A glutamate on a β-strand, touched by both a tryptophan and an arginine of the starting antibody, marks this site on a bacterial cyclic nucleotide-binding domain-containing protein. The site spans several strands and their connecting loops and extends onto neighbouring helices.

Target sequence: MLANHDTDLASRLRDIGLFGGLPDEVLRMLAGSLEVQDLEPGHVIFREGESGRDMFVLLDGEIEVLKRSKRNLEARVAVLGPNDWFGEMSILDVMPRSATVQAISPSRVLRISAHDLDTLYRRDLKAYSLLVLNIAREMSRRLRVADGLLADFVANMLDEYMRPRMPPRRA

Starting antibody Fv: VH: EVQLVESGGGLVQPGGSLRLSCAASGFTVSFYIMNWVRQAPGKGLEWVSWIISILGSTYYADSVKGRFTISRDNAKNSLSLQMNSLRDEDTAVYYCARLLTSYFGRSLDVWGQGTTVTVSS VL: DIQMTQSPSSVSASVGDRVTITCRASQGIIHFLAWYQQKPGKAPKFLIYAASTLQSGVPSRFSGSGSGTDFTLTISSLQPEDFATYYCLQGWRTPYTFGGGTKVEIK

All structures here are modelled, so every effect on binding is a prediction rather than a measurement. Antibody residues carry H: for the heavy chain or L: for the light chain, and target residues have no prefix. Numbering is sequential along each chain. Each variant is compared with the baseline, the best design up to that point.

## Variant 1: H:W50->K

Put simply, H:W50->K is predicted to make this binder stick to the target far more tightly. The tryptophan in CDR-H2 rests against E62, the strand glutamate, without offsetting its charge. Lysine forms a salt bridge with it. H:I33 and H:I52 also settle against E62, while H:R106 stops packing there but keeps its own salt bridge. A slim, flexible cation probably suits the space beside this carboxylate better than a bulky ring. This variant becomes the baseline.

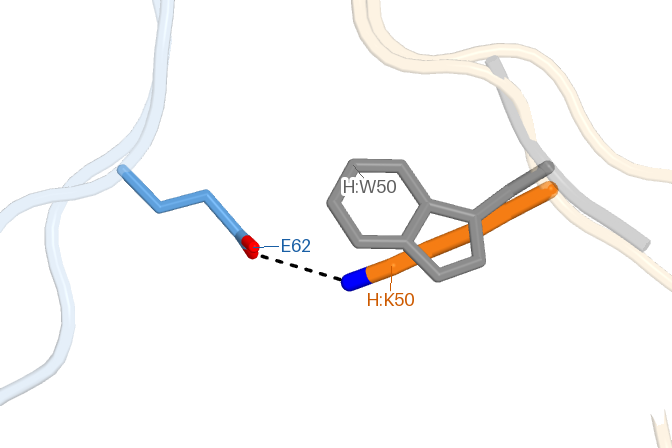
H:W50->K beside target E62, with the old side chain in gray, the new one in orange and the target in blue. Each close-up shows one of several predicted models, with close polar atoms joined by dashes; a bond that most other predictions lack is treated as absent in the text.

## Variant 2: H:Y103->S

If H:Y103->S is made, binding is expected to be poorer. This CDR-H3 tyrosine lies against A78 and L80 on a strand and R142 on a helix. Serine still touches R142 and adds a hydrogen bond to it, but no longer reaches the two nonpolar residues. The new bond apparently cannot replace the ring's packing, and the tyrosine stays.

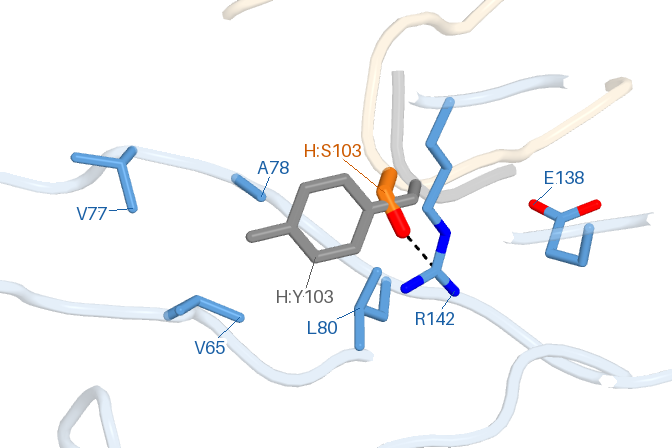
H:Y103->S with target V65, V77, A78, L80, E138 and R142.

## Variant 3: H:R106->V

Consider H:R106->V. Relative to the baseline, predicted affinity is neither appreciably raised nor lowered. The CDR-H3 arginine pairs with E62 and leans on V79, whereas valine makes no lasting contact. H:T101 picks up a hydrogen bond to the backbone of G81. With H:K50 already beside E62, a second positive partner may add little. The change is not carried forward.

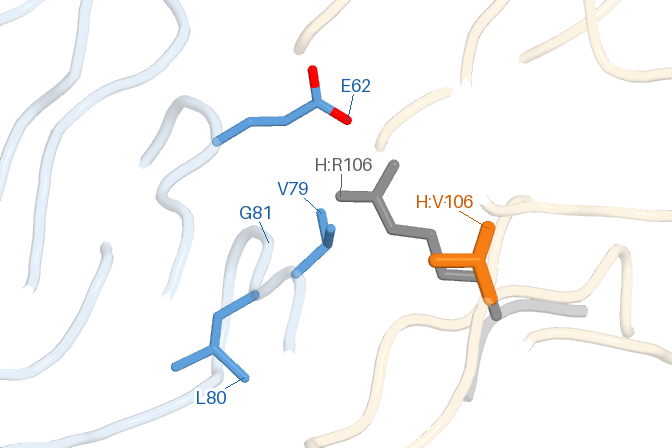
H:R106->V with target E62, V79, L80 and G81.

## Variant 4: H:Y103->T

In comparison to the baseline, the binder carrying H:Y103->T shows a large loss of computed affinity. Like serine, threonine touches R142 and hydrogen-bonds to it while giving up A78 and L80. The missing nonpolar packing is again a plausible cause, though the contacts do not explain why threonine fares worse than serine. The baseline stands.

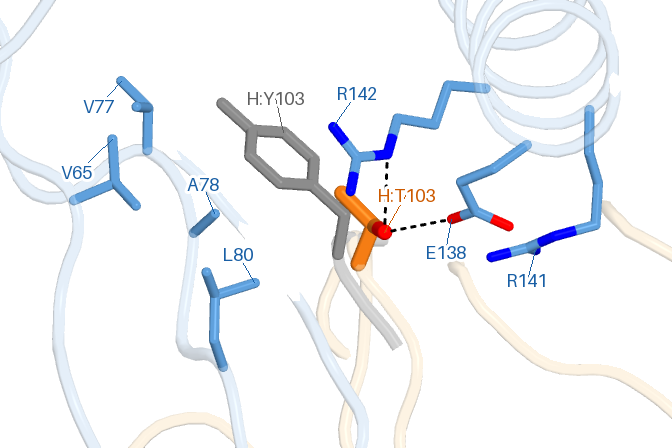
H:Y103->T among target residues including A78, L80, R141 and R142.

## Variant 5: L:H31->M

The binder bearing L:H31->M is predicted to engage the target about as tightly as the baseline does. The CDR-L1 histidine sits against the helix residue L149, and methionine reaches both L149 and V145. A flexible nonpolar side chain is a reasonable match for this hydrophobic patch, but the added contact brings no clear advantage. Histidine is retained.

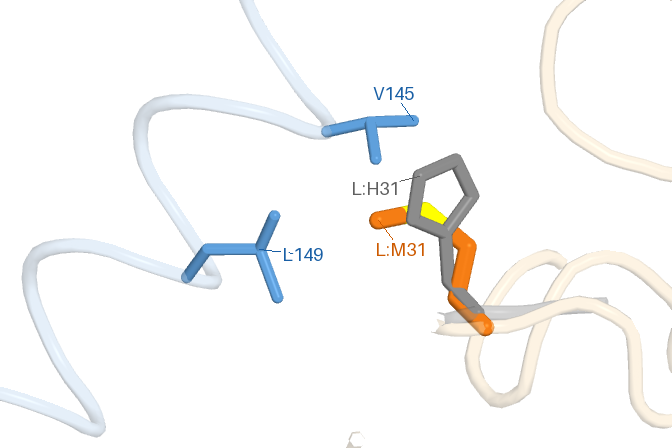
L:H31->M with target V145 and L149.

## Variant 6: H:Y32->P

Per the model, H:Y32->P probably impairs recognition of the target. The tyrosine in CDR-H1 only grazes D15 and N83, and proline holds no stable contact. The neighbouring H:F31 loses its packing against D15, and a backbone hydrogen bond from L:G66 to D152 also disappears. Proline restricts the backbone and lacks an amide hydrogen, so it may disturb how the loop presents H:F31. The change is dropped.

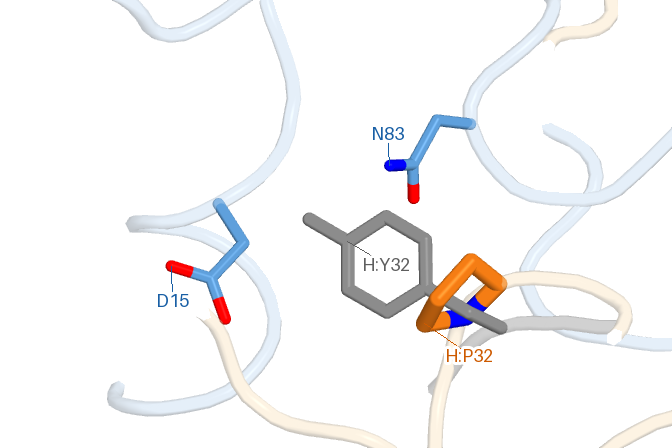
H:Y32->P with target D15 and N83.

## Variant 7: L:F32->A

Put simply, L:F32->A leaves the modelled binder sticking to the target much as before. The CDR-L1 phenylalanine rests on the strand residue A78, and alanine loses that contact. H:Y103 also covers A78, which may be why the light-chain ring is dispensable. The baseline keeps its phenylalanine.

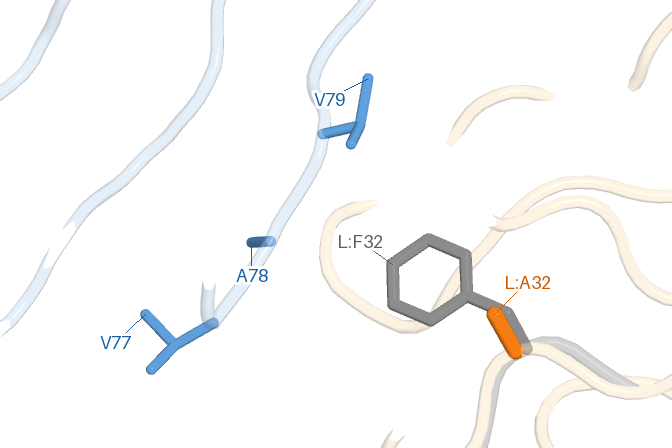
L:F32->A with target V77, A78 and V79.

## Variant 8: H:I54->Y

If H:I54->Y is made, binding is expected to be comparable. In CDR-H2, the isoleucine hydrogen-bonds to D60 through its backbone, while tyrosine only brushes that aspartate. H:S53 and H:L55 also hold D60 and may cushion the loss between them. Isoleucine stays.

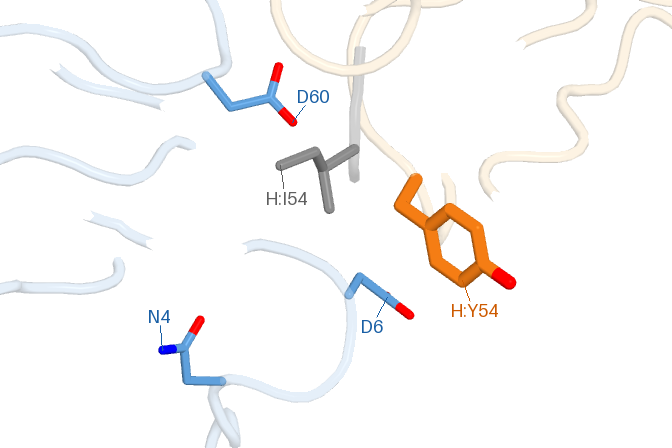
H:I54->Y with target N4, D6 and D60.

## Variant 9: L:Y96->A

Consider L:Y96->A. Computed affinity stays roughly level with the baseline. This CDR-L3 tyrosine makes only a glancing contact with E62, and alanine has no steady partner on the target. The L:G66 backbone bond to D152 is lost as well. Neither the ring nor that bond seems to contribute much, and the change is not adopted.

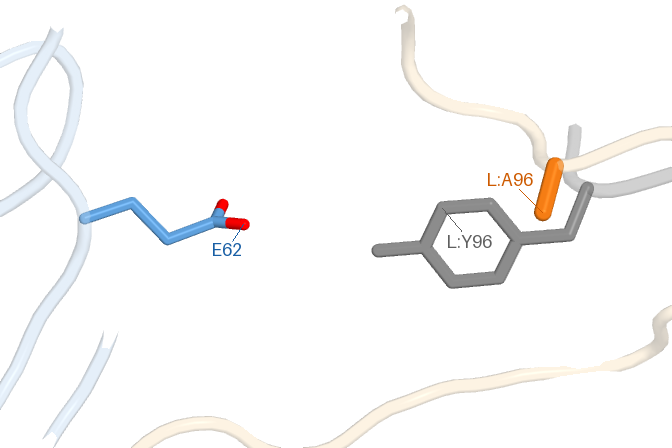
L:Y96->A with target E62.

## Variant 10: H:I52->R

Compared with the baseline, the binder carrying H:I52->R shows a large loss of predicted affinity. The CDR-H2 isoleucine fits against G61 and E62. Arginine keeps G61 but leaves E62 for a nearby loop, where it lies against P106 and hydrogen-bonds to S105 and the P106 backbone. Elsewhere, H:S53 and H:I54 gain contacts with D60 and H:T101 meets L80, but the bonds from H:T101 to D84 and from L:G66 to D152 break.

The new contacts do not compensate. One reading is that compact nonpolar packing beside E62 matters, and that a long charged side chain is costly to bury here. The baseline is unchanged.

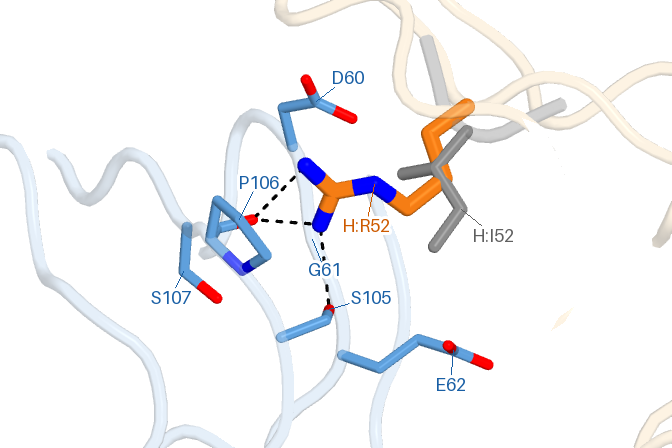
H:I52->R with target D60, G61, E62, S105, P106 and S107.

## Variant 11: H:F31->D

The binder bearing H:F31->D is predicted to engage the target far less tightly than the baseline does. The CDR-H1 phenylalanine lies across R12 and D15, oppositely charged residues on a helix. Aspartate keeps touching R12, forms a salt bridge with it and gains a backbone hydrogen bond to N83. However, it replaces the packing on D15 with a close approach of two negative charges, and the L:G66 bond to D152 is absent. Repulsion and the loss of the ring probably outweigh the salt bridge. The change is dropped.

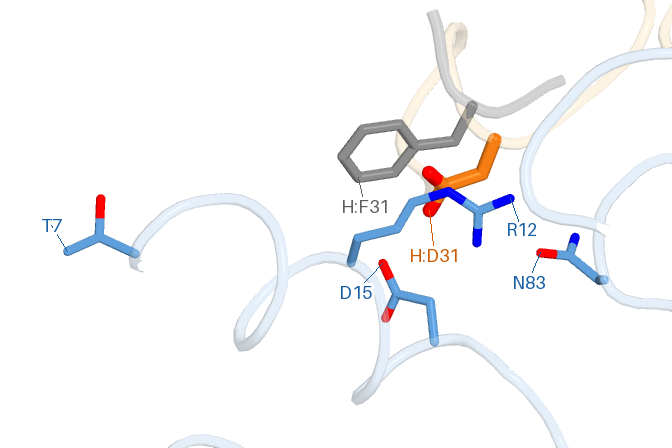
H:F31->D with target T7, R12, D15 and N83.

## Variant 12: H:Y103->A

Per the model, H:Y103->A probably weakens recognition of the target. Alanine stays in touch with R142 but loses A78 and L80, and the L:G66 bond to D152 goes too. A small nonpolar residue falls short as the small polar ones do, suggesting that the missing reach of the ring is the shared problem. Tyrosine remains in the baseline.

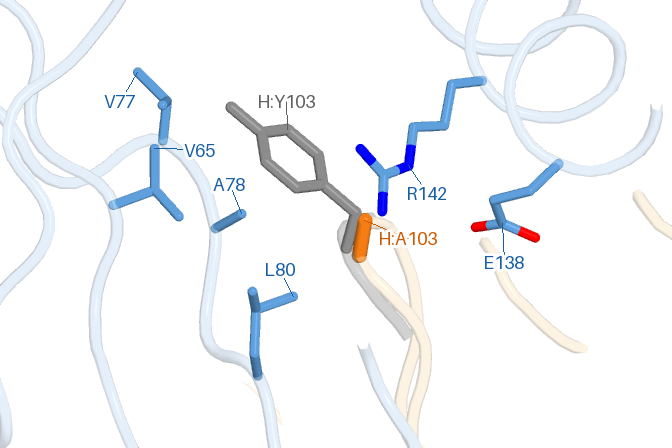
H:Y103->A with target V65, V77, A78, L80, E138 and R142.

## Variant 13: H:T101->N

Put simply, with H:T101->N the binder is expected to stick about as well as before. The CDR-H3 threonine sits against the loop residue G81 and hydrogen-bonds to D84. Asparagine preserves the G81 contact without the D84 bond, and L:G66 again lets go of D152. The D84 bond thus looks expendable, which makes its loss an unlikely explanation for the H:I52->R result. Threonine is kept.

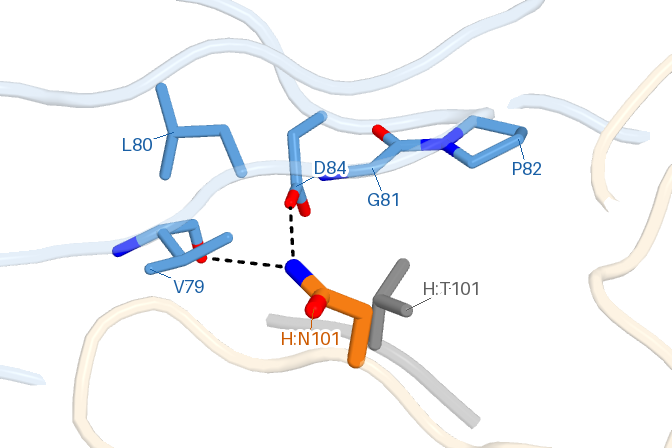
H:T101->N with target V79, L80, G81, P82 and D84.

## Variant 14: H:K50->R

If H:K50->R is made, predicted binding is poorer. Both side chains form a salt bridge from CDR-H2 to E62. The only contact lost is the L:G66 bond to D152, which also vanishes in neutral variants, so the contacts do not account for the result. Arginine's broad guanidinium group may fit this space less well than lysine's small ammonium group. Lysine stays.

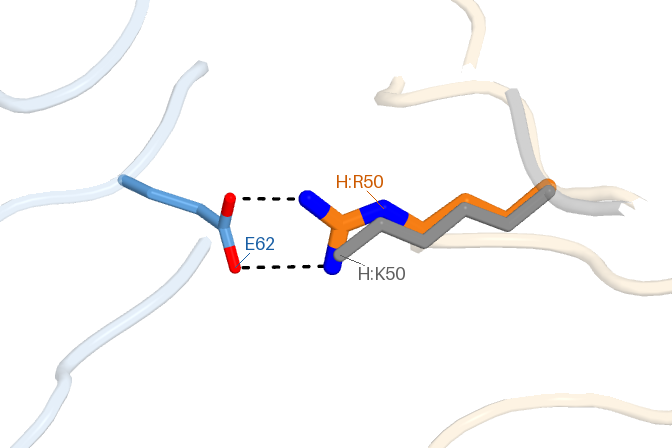
H:K50->R with target E62.

## Variant 15: H:F31->H

Consider H:F31->H. Relative to the baseline, predicted affinity is raised. Histidine keeps a CDR-H1 ring against both R12 and D15, and adds a hydrogen bond to D15 and a backbone hydrogen bond to N83. Elsewhere, H:R106 comes near the like-charged R76 and the L:G66 bond to D152 is lost.

Aspartate at this position also makes the N83 bond, so the likelier source of the gain is a ring that can both pack against D15 and bond to it. This variant, carrying H:W50->K + H:F31->H, becomes the baseline.

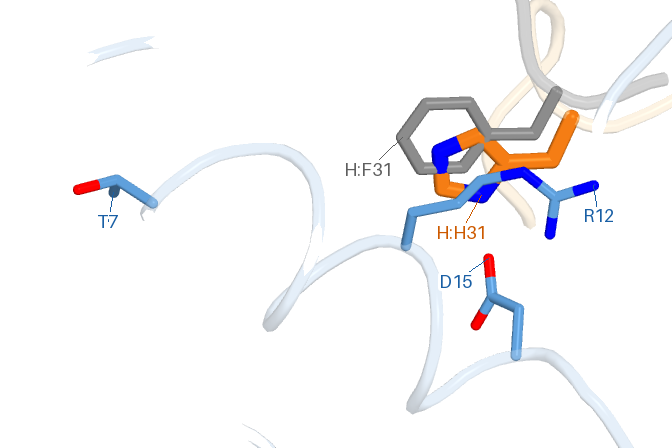
H:F31->H with target T7, R12 and D15.

## Variant 16: H:K50->W

In comparison to the new baseline, the binder carrying H:K50->W shows a large loss of modelled affinity. Restoring the starting tryptophan trades the E62 salt bridge for simple packing, and H:I52 loses its contact with E62. H:R106 is no longer close to R76, but any relief from that appears insufficient. The preference for lysine holds with either ring at heavy-chain position 31, and H:K50 is retained.

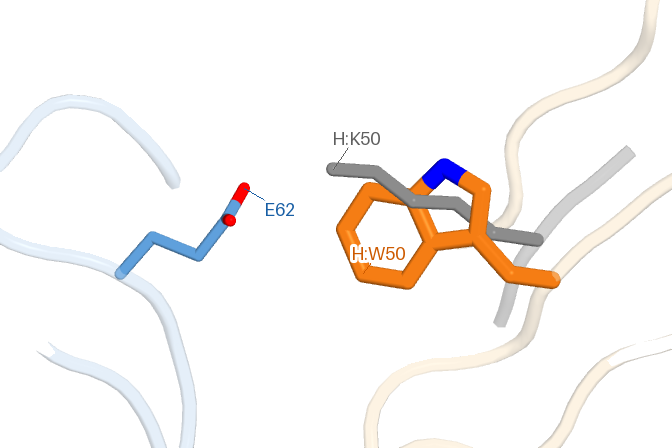
H:K50->W with target E62.

## Variant 17: H:Y103->V

The binder bearing H:Y103->V is expected to engage the target less tightly than the baseline does. Valine touches R142 but, although hydrophobic, does not extend to A78 and L80. This supports the inference that the position needs enough length to span strand and helix. Valine branches as threonine does yet costs less, so branching alone is unlikely to explain threonine's larger drop. The baseline stands.

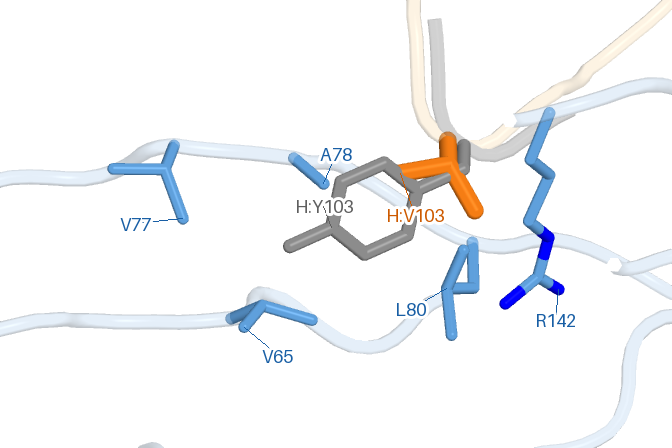
H:Y103->V with target V65, V77, A78, L80 and R142.

## The resulting design

The best design overall is variant 15, with H:W50->K + H:F31->H. It is predicted to bind far better than the starting antibody, and its interface is modelled with confidence.

Final sequence: VH: EVQLVESGGGLVQPGGSLRLSCAASGFTVSHYIMNWVRQAPGKGLEWVSKIISILGSTYYADSVKGRFTISRDNAKNSLSLQMNSLRDEDTAVYYCARLLTSYFGRSLDVWGQGTTVTVSS VL: DIQMTQSPSSVSASVGDRVTITCRASQGIIHFLAWYQQKPGKAPKFLIYAASTLQSGVPSRFSGSGSGTDFTLTISSLQPEDFATYYCLQGWRTPYTFGGGTKVEIK

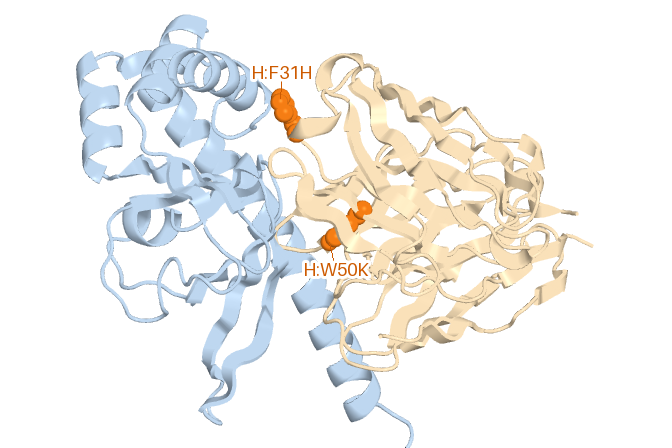
The whole final complex, with the target in pale blue, the binder in pale orange and the side chains from H:W50->K + H:F31->H as orange spheres.

## What the target wants

The predictions favor lysine at H:50 to pair with E62. Charge alone seems insufficient, since arginine does worse, and tryptophan does far worse. Next to it they favor a compact nonpolar residue, H:I52, against G61 and E62. At H:31 the preference is for a ring that lies across R12 and D15 and can hydrogen-bond to D15, as histidine does. At H:103 it is for tyrosine, the only residue tried that links A78 and L80 with R142.

Other contacts surround these positions. The backbone from H:S53 to H:L55 holds D60, H:F104 lies on R142, V145 and L149, and L:W92 meets R76 and V77, though most of these residues go untested. H:I54, H:T101, H:R106, L:H31, L:F32 and L:Y96 each tolerate the single change tried, with no clear predicted benefit.

The predictions argue against small side chains at H:103, arginine at H:52, proline at H:32 and a negative charge at H:31 beside D15. At this site, they favor a new salt bridge or hydrogen bond when the surrounding packing is preserved.